The binder covered a face of the ribonuclease P protein component from Picosynechococcus sp., where a helix, neighbouring strands and loops displayed arginines, lysines and aromatic rings. All structures and binding outcomes described here were computed, and none was measured in an assay.

Target sequence: MGLPKEHRLKHWRDFKTIYSQGKRFRGDALAIILLPQPAAPTKIGISISRKVSKKAVVRNLIKRRIRHACRTLLPQIQPGWHIVIAVRYNARECEYEHFLQELKRLLIQAEVFHGH

Starting binder sequence: SPEEEDQRASDRLADQFQEALKSPEISEPLRELLGSVMYAIDAHGITAAQAEAMLRRGFAALSPAEQESQLRVLERLGENSPEAQRLLELLRQ

In silico complex, binder last:
């Protein structure tokens, strides 16, 4: 369902640090920012603005779809990264499959994805 | 549409900041400021005008010595980096 607790990044202060020091990759619906954290499991945080939707139920639905995609891809993502996924305006019209494909592409571009 | 054009303008700004941040000569305080503005663009969808205002306010809050040091760094970088030159222009306004 959601990401395991050990793979969740929850603190907004961590998001700010990751943005200042990490590598940013921008797509149509998502941007990801990655910061190395050696010897630790990869942790993923999702940030979504009220500008994407003023309705919390819609924002939670979008987060759930993105978490599902993250959970699917997680076995193929290298350990040792803190990743922020920033949800862009275009994400309002996206389903799980779009998020899966876009996240995979961005992670490959970031060289942290292992195809099996 | 005007919303799409504004998003492209703010995206371009974030991309330019990201390119400038590749230089190790950018100080930690300026790096944190740029990161905060890029986060606001991506996660909060602020306009390019709002991003520029946020950048200028944050830079003005740095010490005068830090401001002077980083403007000199950006002047040097701007000789070979359009992104650093753009950042310099924004900070001098």
């Amino acid at each position: 369902m959601g990401l395991p607790k050990e793979h969740r990044l929850k603190h907004w202060r961590d998001f700010k640090t990751i943005y200042s020091q990490g590598k940013r990759f921008r797509g149509d619906a998502l941007a990801i920012i990655l910061l190395p954290q050696p010897a630790a499991p990869t942790k993923i945080g999702i940030s979504i603005s009220r500008k994407v939707s003023k309705k919390a139920v819609v924002r939670n639905l979008i987060k759930r779809r993105i978490r599902h995609a993250c959970r699917t891809l997680l076995p193929q993502i290298q350990p040792g990264w803190h990743i922020v996924i920033a949800v862009r305006y275009n994400a309002r019209e996206c389903e799980y499959e779009h998020f899966l494909q876009e996240l995979k592409r961005l992670l490959i571009q970031a060289e942290v994805f292992h195809g099996h | 549409s005007p919303e799409e054009e504004d998003q492209r303008a703010s995206d371009r700004l974030a991309d330019q900041f990201q390119e400038a941040l590749k230089s190790p000569e950018i100080s930690e305080p300026l790096r944190e400021l740029l990161g905060s503005v890029m986060y606001a663009i991506d996660a909060h969808g602020i306009t390019a005008a709002q991003a520029e205002a946020m950048l200028r306010r944050g830079f003005a809050a740095l010490s005068p010595a830090e401001q002077e040091s980083q403007l000199r760094v950006l002047e040097r970088l701007g000789e070979n980096s359009p992104e650093a030159q753009r950042l310099l222009e924004l900070l001098r306004q």

At the start, the binder's first helix set D11, D15 and Q18 against the target's arginines, while its second placed M38, Y39 and D42 around target Y19. Each step was compared with the baseline, the best design up to that point.

In the first step, Y39→K was predicted to weaken binding greatly. The binder's tyrosine, in helix 2, had rested against target F15, Y19 and S47 and hydrogen-bonded to S47. With lysine, no reliable complex emerged, suggesting that a flexible, charged chain could not replace the ring.

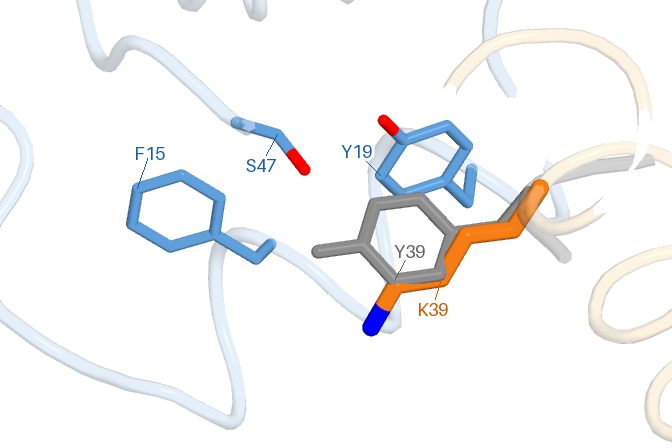
Y39→K beside target F15, Y19 and S47, with the old side chain gray, the new one orange and target residues blue. Throughout, dashed lines are the polar contacts of just the one model drawn; some don't hold up in repeat predictions, and the text doesn't count them.

With L21→K in helix 1, predicted affinity rose sharply. Leucine had made no lasting contact, whereas lysine lay against target S20 and hydrogen-bonded to the backbone of Y19 and S20, probably by reaching carbonyls at the end of the target helix. Binder Y39 also gained contact with target K16, and the backbone of binder I46 bonded to target K51. This design became the baseline.

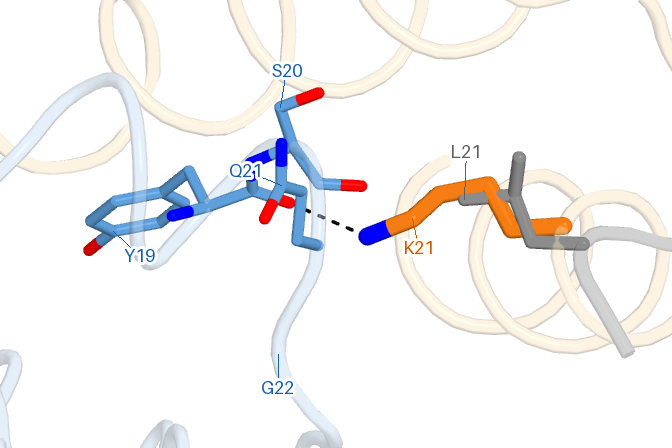
L21→K near target Y19, S20, Q21 and G22.

D42→N was expected to reduce affinity severely. The aspartate in helix 2 had hydrogen-bonded to target Y19 and nestled against Y19 and A86; the variant could not be placed with confidence. Asparagine is similar in size but neutral, so the negative charge probably mattered near the target's arginines.

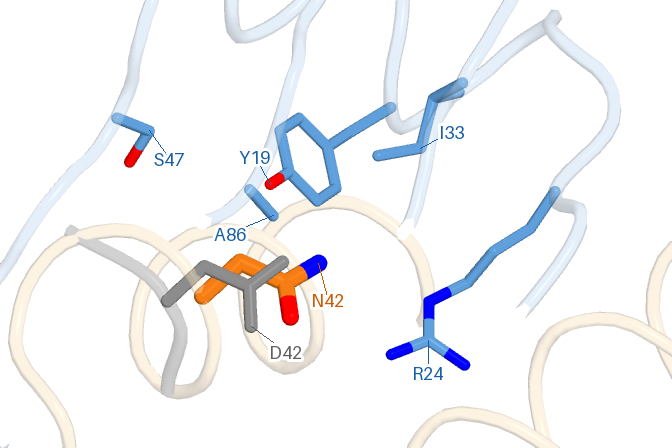
D42→N overlaid on the baseline pose, with target Y19, R24 and A86.

Predicted affinity fell steeply with Y39→D. Tyrosine's packing against target F15, K16 and Y19 gave way to an uncertain binding mode. Both charges had now fared poorly here, pointing to a need for a broad, largely nonpolar side chain.

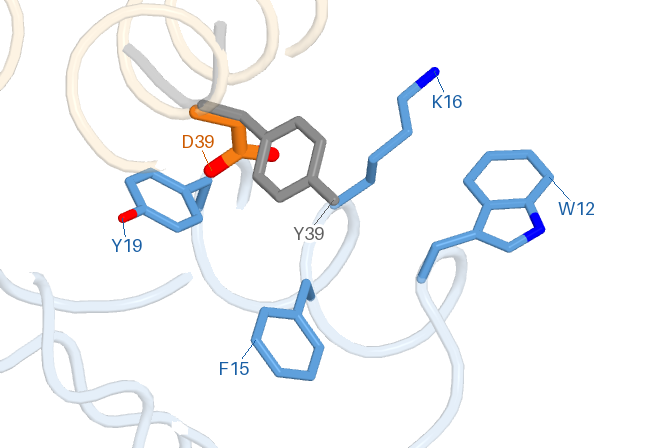
Y39→D overlaid on the baseline pose, with target F15, K16 and Y19.

Together, D15→E and I46→W were predicted to weaken binding substantially. In helix 1, the longer acid kept the salt bridge to target R26 but lost the one to R24. In the loop after helix 2, tryptophan only grazed target K51, and the backbone bond to that lysine passed to binder G45. Either substitution could have been responsible.

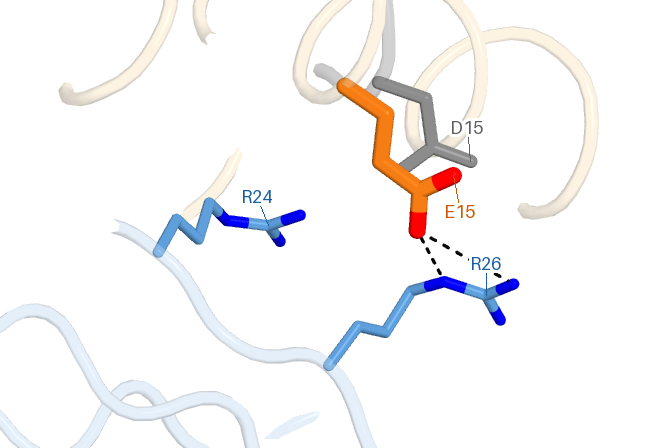
D15→E with target R24 and R26.

The substitution D42→W was expected to reduce affinity drastically. No dependable complex replaced the one in which aspartate had met target Y19 and A86. Like asparagine, tryptophan removed the charge, and its bulk may also have crowded the site.

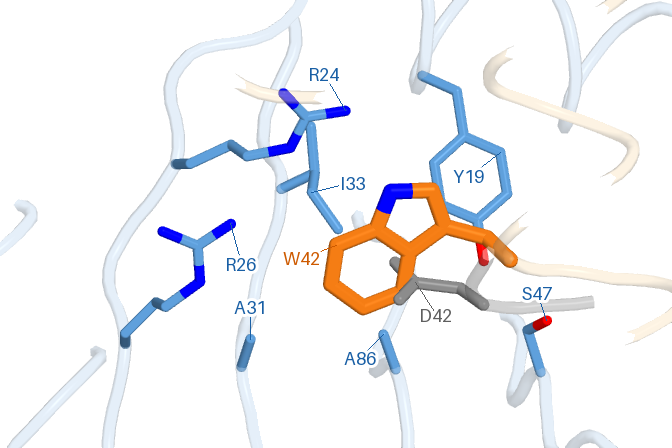
D42→W among target Y19, R24, I33, S47 and A86.

When D11→R was combined with A43→V, predicted affinity dropped a long way. The aspartate in helix 1 had formed salt bridges with target R26 and R88, whereas arginine brought a like charge close to R88. Valine in helix 2, like alanine, merely brushed target S47 and S49. Repulsion was a plausible cause, although the substitutions were not separated.

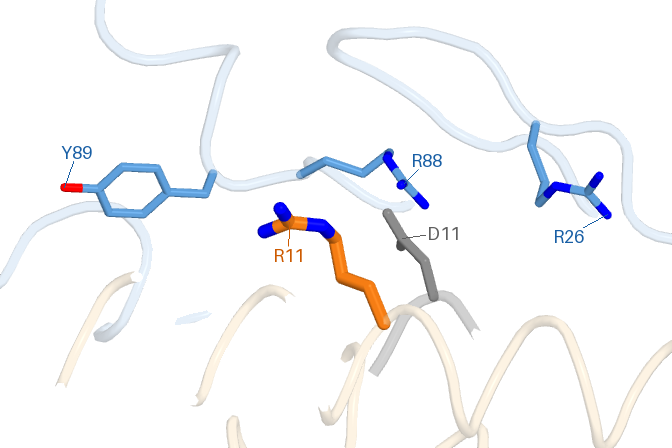
D11→R near target R26, R88 and Y89.

The next step, K21→E with E28→K, was predicted to weaken binding markedly. Glutamate 21 traded lysine's bonds to the target backbone for a salt bridge with target R24, while lysine 28, in helix 2, found no stable partner. The binder shifted, gaining some contacts but losing others, including its D6 salt bridge to target K51. A new ion pair thus did not guarantee a better interface.

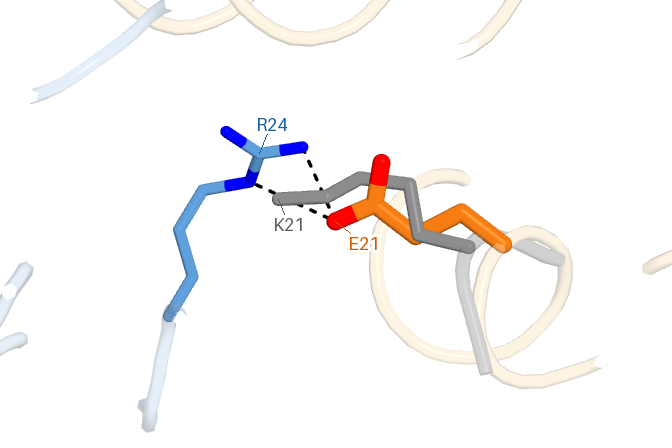
K21→E with target R24, the old binder overlaid on the new pose.

For H44→L in helix 2, predicted affinity fell. Both side chains only skimmed target S49, so the contacts did not explain the decline.

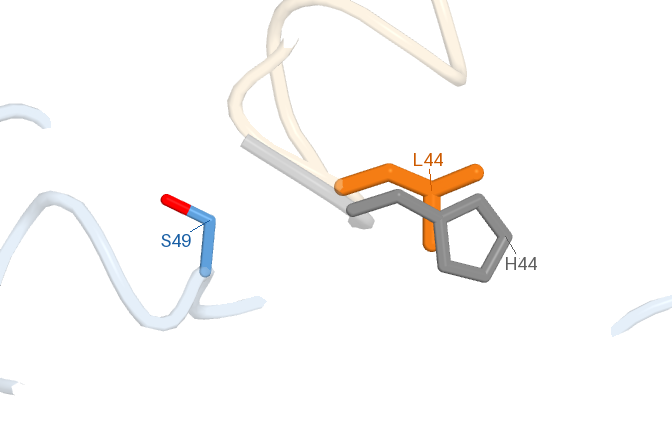
H44→L beside target S49.

G45→Y was expected to reduce affinity considerably. The loop glycine had scarcely met target S49 and K51; tyrosine packed against V52, R88 and Y89 and bonded to the backbone of V87, R88 and Y89. However, binder E3, D6 and Y39 lost their respective contacts with target Y89, K51 and K16. Glycine may have allowed a turn that larger residues strained.

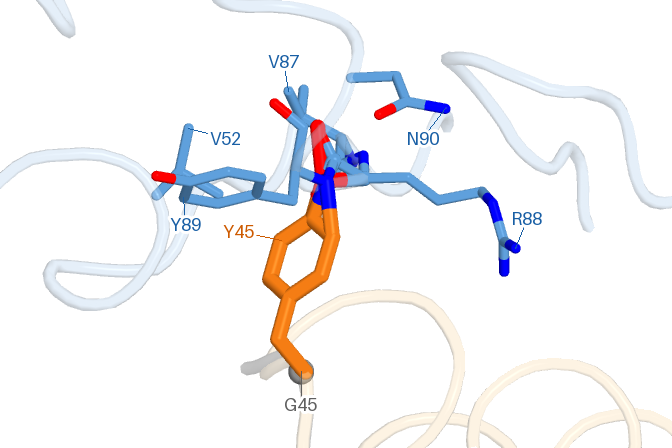
G45→Y near target V52, V87, R88 and Y89, the old binder overlaid on the new pose.

A large fall in predicted affinity followed K21→I. Isoleucine's side chain cannot donate hydrogen bonds, and it made only glancing contact with target Y19 and S20. The binder also lost contacts with target K16, K51 and A86, suggesting that lysine had helped seat the wider interface.

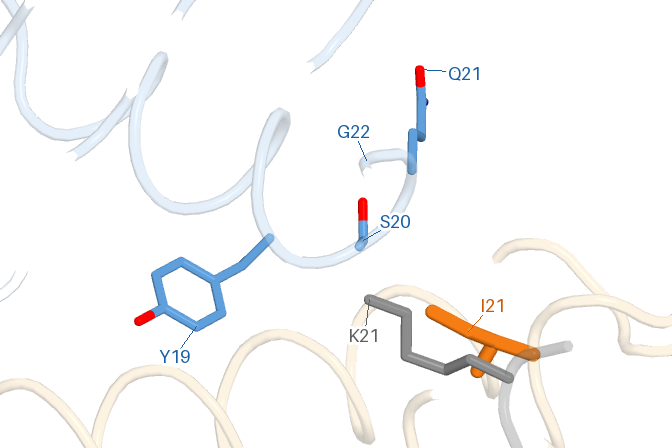
K21→I near target Y19 and S20.

D11→E was predicted to weaken binding. Glutamate lay against target R88 and bonded to the Y89 backbone, but the salt bridges to R26 and R88 disappeared. The charge was unchanged, so aspartate's shorter reach apparently positioned it better.

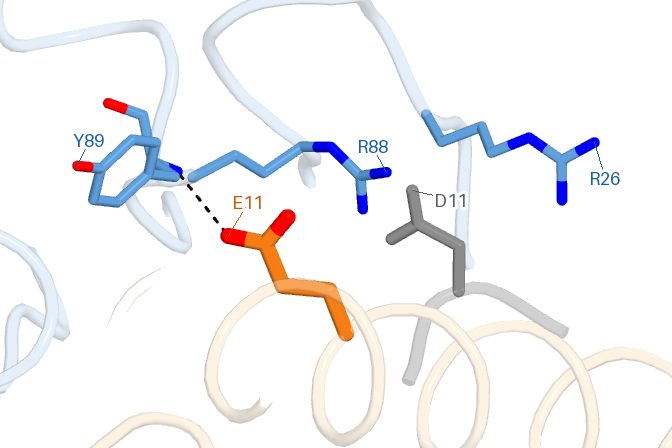
D11→E with target R26, R88 and Y89.

Predicted affinity also fell with K21→S. Serine made no persistent contact, and new hydrogen bonds from binder Q18 and Y39 to target R24 and S47 did not make up for the losses. Polarity alone seemed insufficient without lysine's length and positive tip.

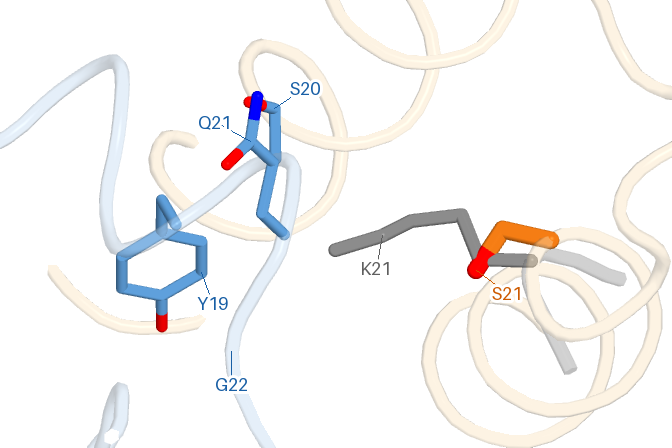
K21→S near target Y19 and S20.

A49→E in helix 3, paired with E68→R in helix 4, was expected to enhance affinity. Neither position held a contact with the target before or after, leaving the gain unexplained and attributable only to the pair. Both substitutions joined K21 in the baseline.

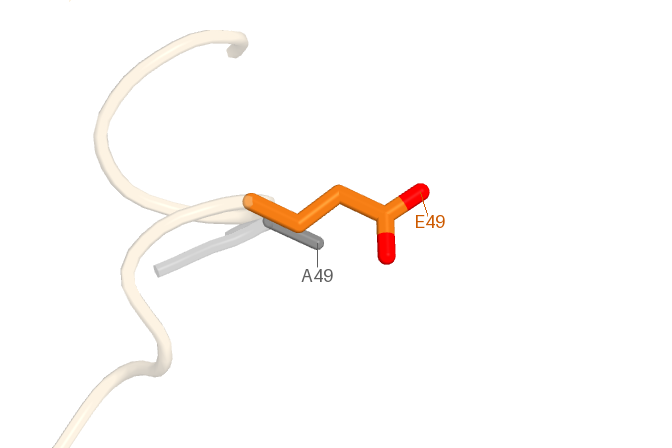
A49→E, with no target residue close enough to be drawn.

A14→F in helix 1 was predicted to strengthen binding. Alanine had already touched target R24, and phenylalanine kept that partner. A ring offers arginine more surface and the possibility of a cation–π interaction, which may explain the gain. F14 was carried forward.

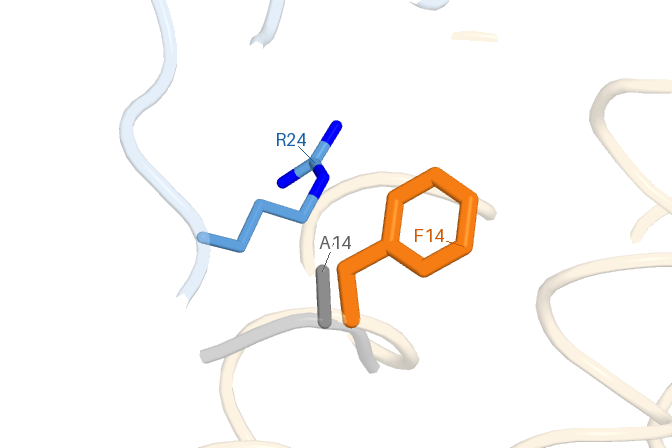
A14→F beside target R24.

With E28→P, predicted affinity was essentially unchanged. The binder's glutamate had hydrogen-bonded to target Q21, while proline engaged nothing consistently, so that bond appeared dispensable. The baseline retained E28.

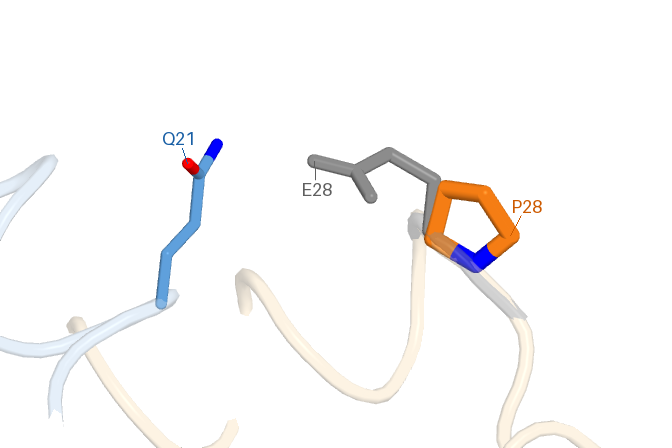
E28→P near target Q21.

D15→P was expected to reduce affinity sharply. It removed the salt bridge to target R26, and nearby binder Q7 and D11 lost a bond to the target Y89 backbone and packing on R26, respectively. Besides lacking charge, proline probably distorted helix 1.

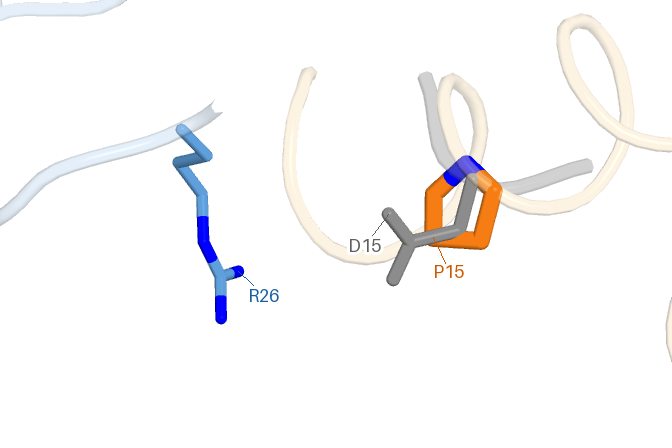
D15→P near target R26.

Predicted affinity fell when F14→W accompanied M38→E. Tryptophan still lay against target R24, and glutamate in helix 2 still met target Y19, but binder K21 lost its hold on target S20. The larger ring or the acid beside an aromatic surface could each have contributed.

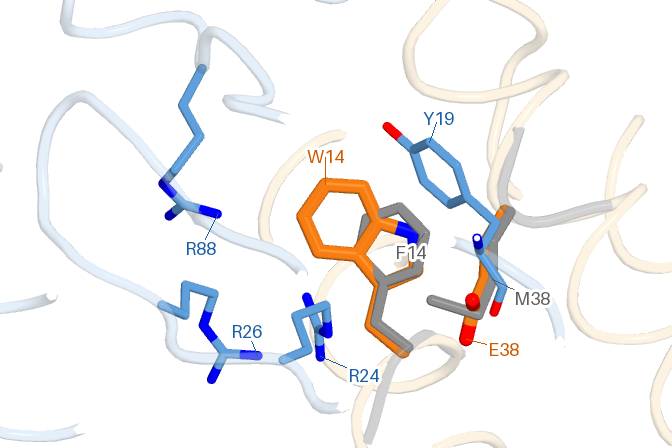
F14→W and M38→E with target Y19, R24, R26 and R88.

G45→F was predicted to weaken binding greatly. Phenylalanine found no regular partner, and binder Q18 stopped packing against target R24. Both aromatic replacements had fared poorly, with or without new contacts, consistent with a loop that depended on glycine's flexibility.

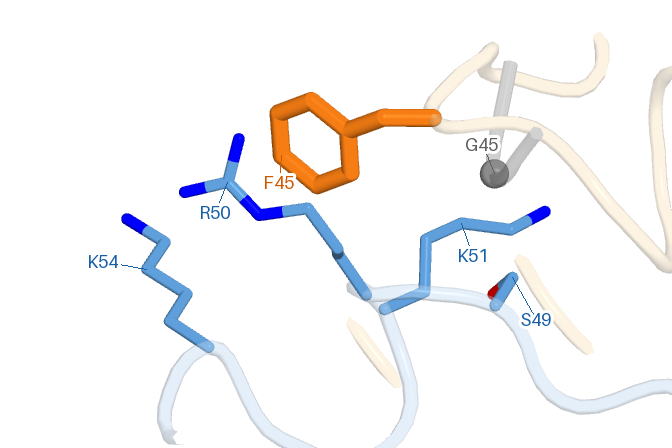
G45→F near target S49, R50, K51 and K54.

The best design overall carried A14→F, L21→K, A49→E and E68→R. Its modelled interface was confident, and its predicted affinity was far above that of the starting binder.

Final binder sequence: SPEEEDQRASDRLFDQFQEAKKSPEISEPLRELLGSVMYAIDAHGITAEQAEAMLRRGFAALSPAEQRSQLRVLERLGENSPEAQRLLELLRQ

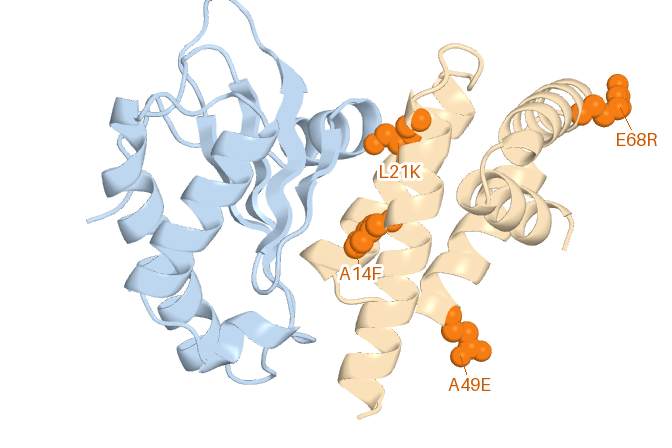
The final complex, with the target pale blue, the binder pale orange and the side chains that differ from the start as orange spheres.

For this target, the predictions favored short acids at binder positions 11 and 15, facing target R26 and R88, and phenylalanine at 14 against target R24. Around target Y19, they favored a lysine at binder position 21 to reach the backbone, a tyrosine at 39 for packing and an aspartate at 42 for charge and hydrogen bonding. Methionine 38 and the E49/R68 pair belonged to the preferred design too, though their individual roles remained unresolved.

The predictions argued against charged residues at binder position 39, neutral replacements at 42, and shorter or nonpolar side chains at 21. They also disfavored a longer acid at 11, proline at 15, leucine at 44 and aromatic rings in place of glycine 45, even when a ring added contacts of its own.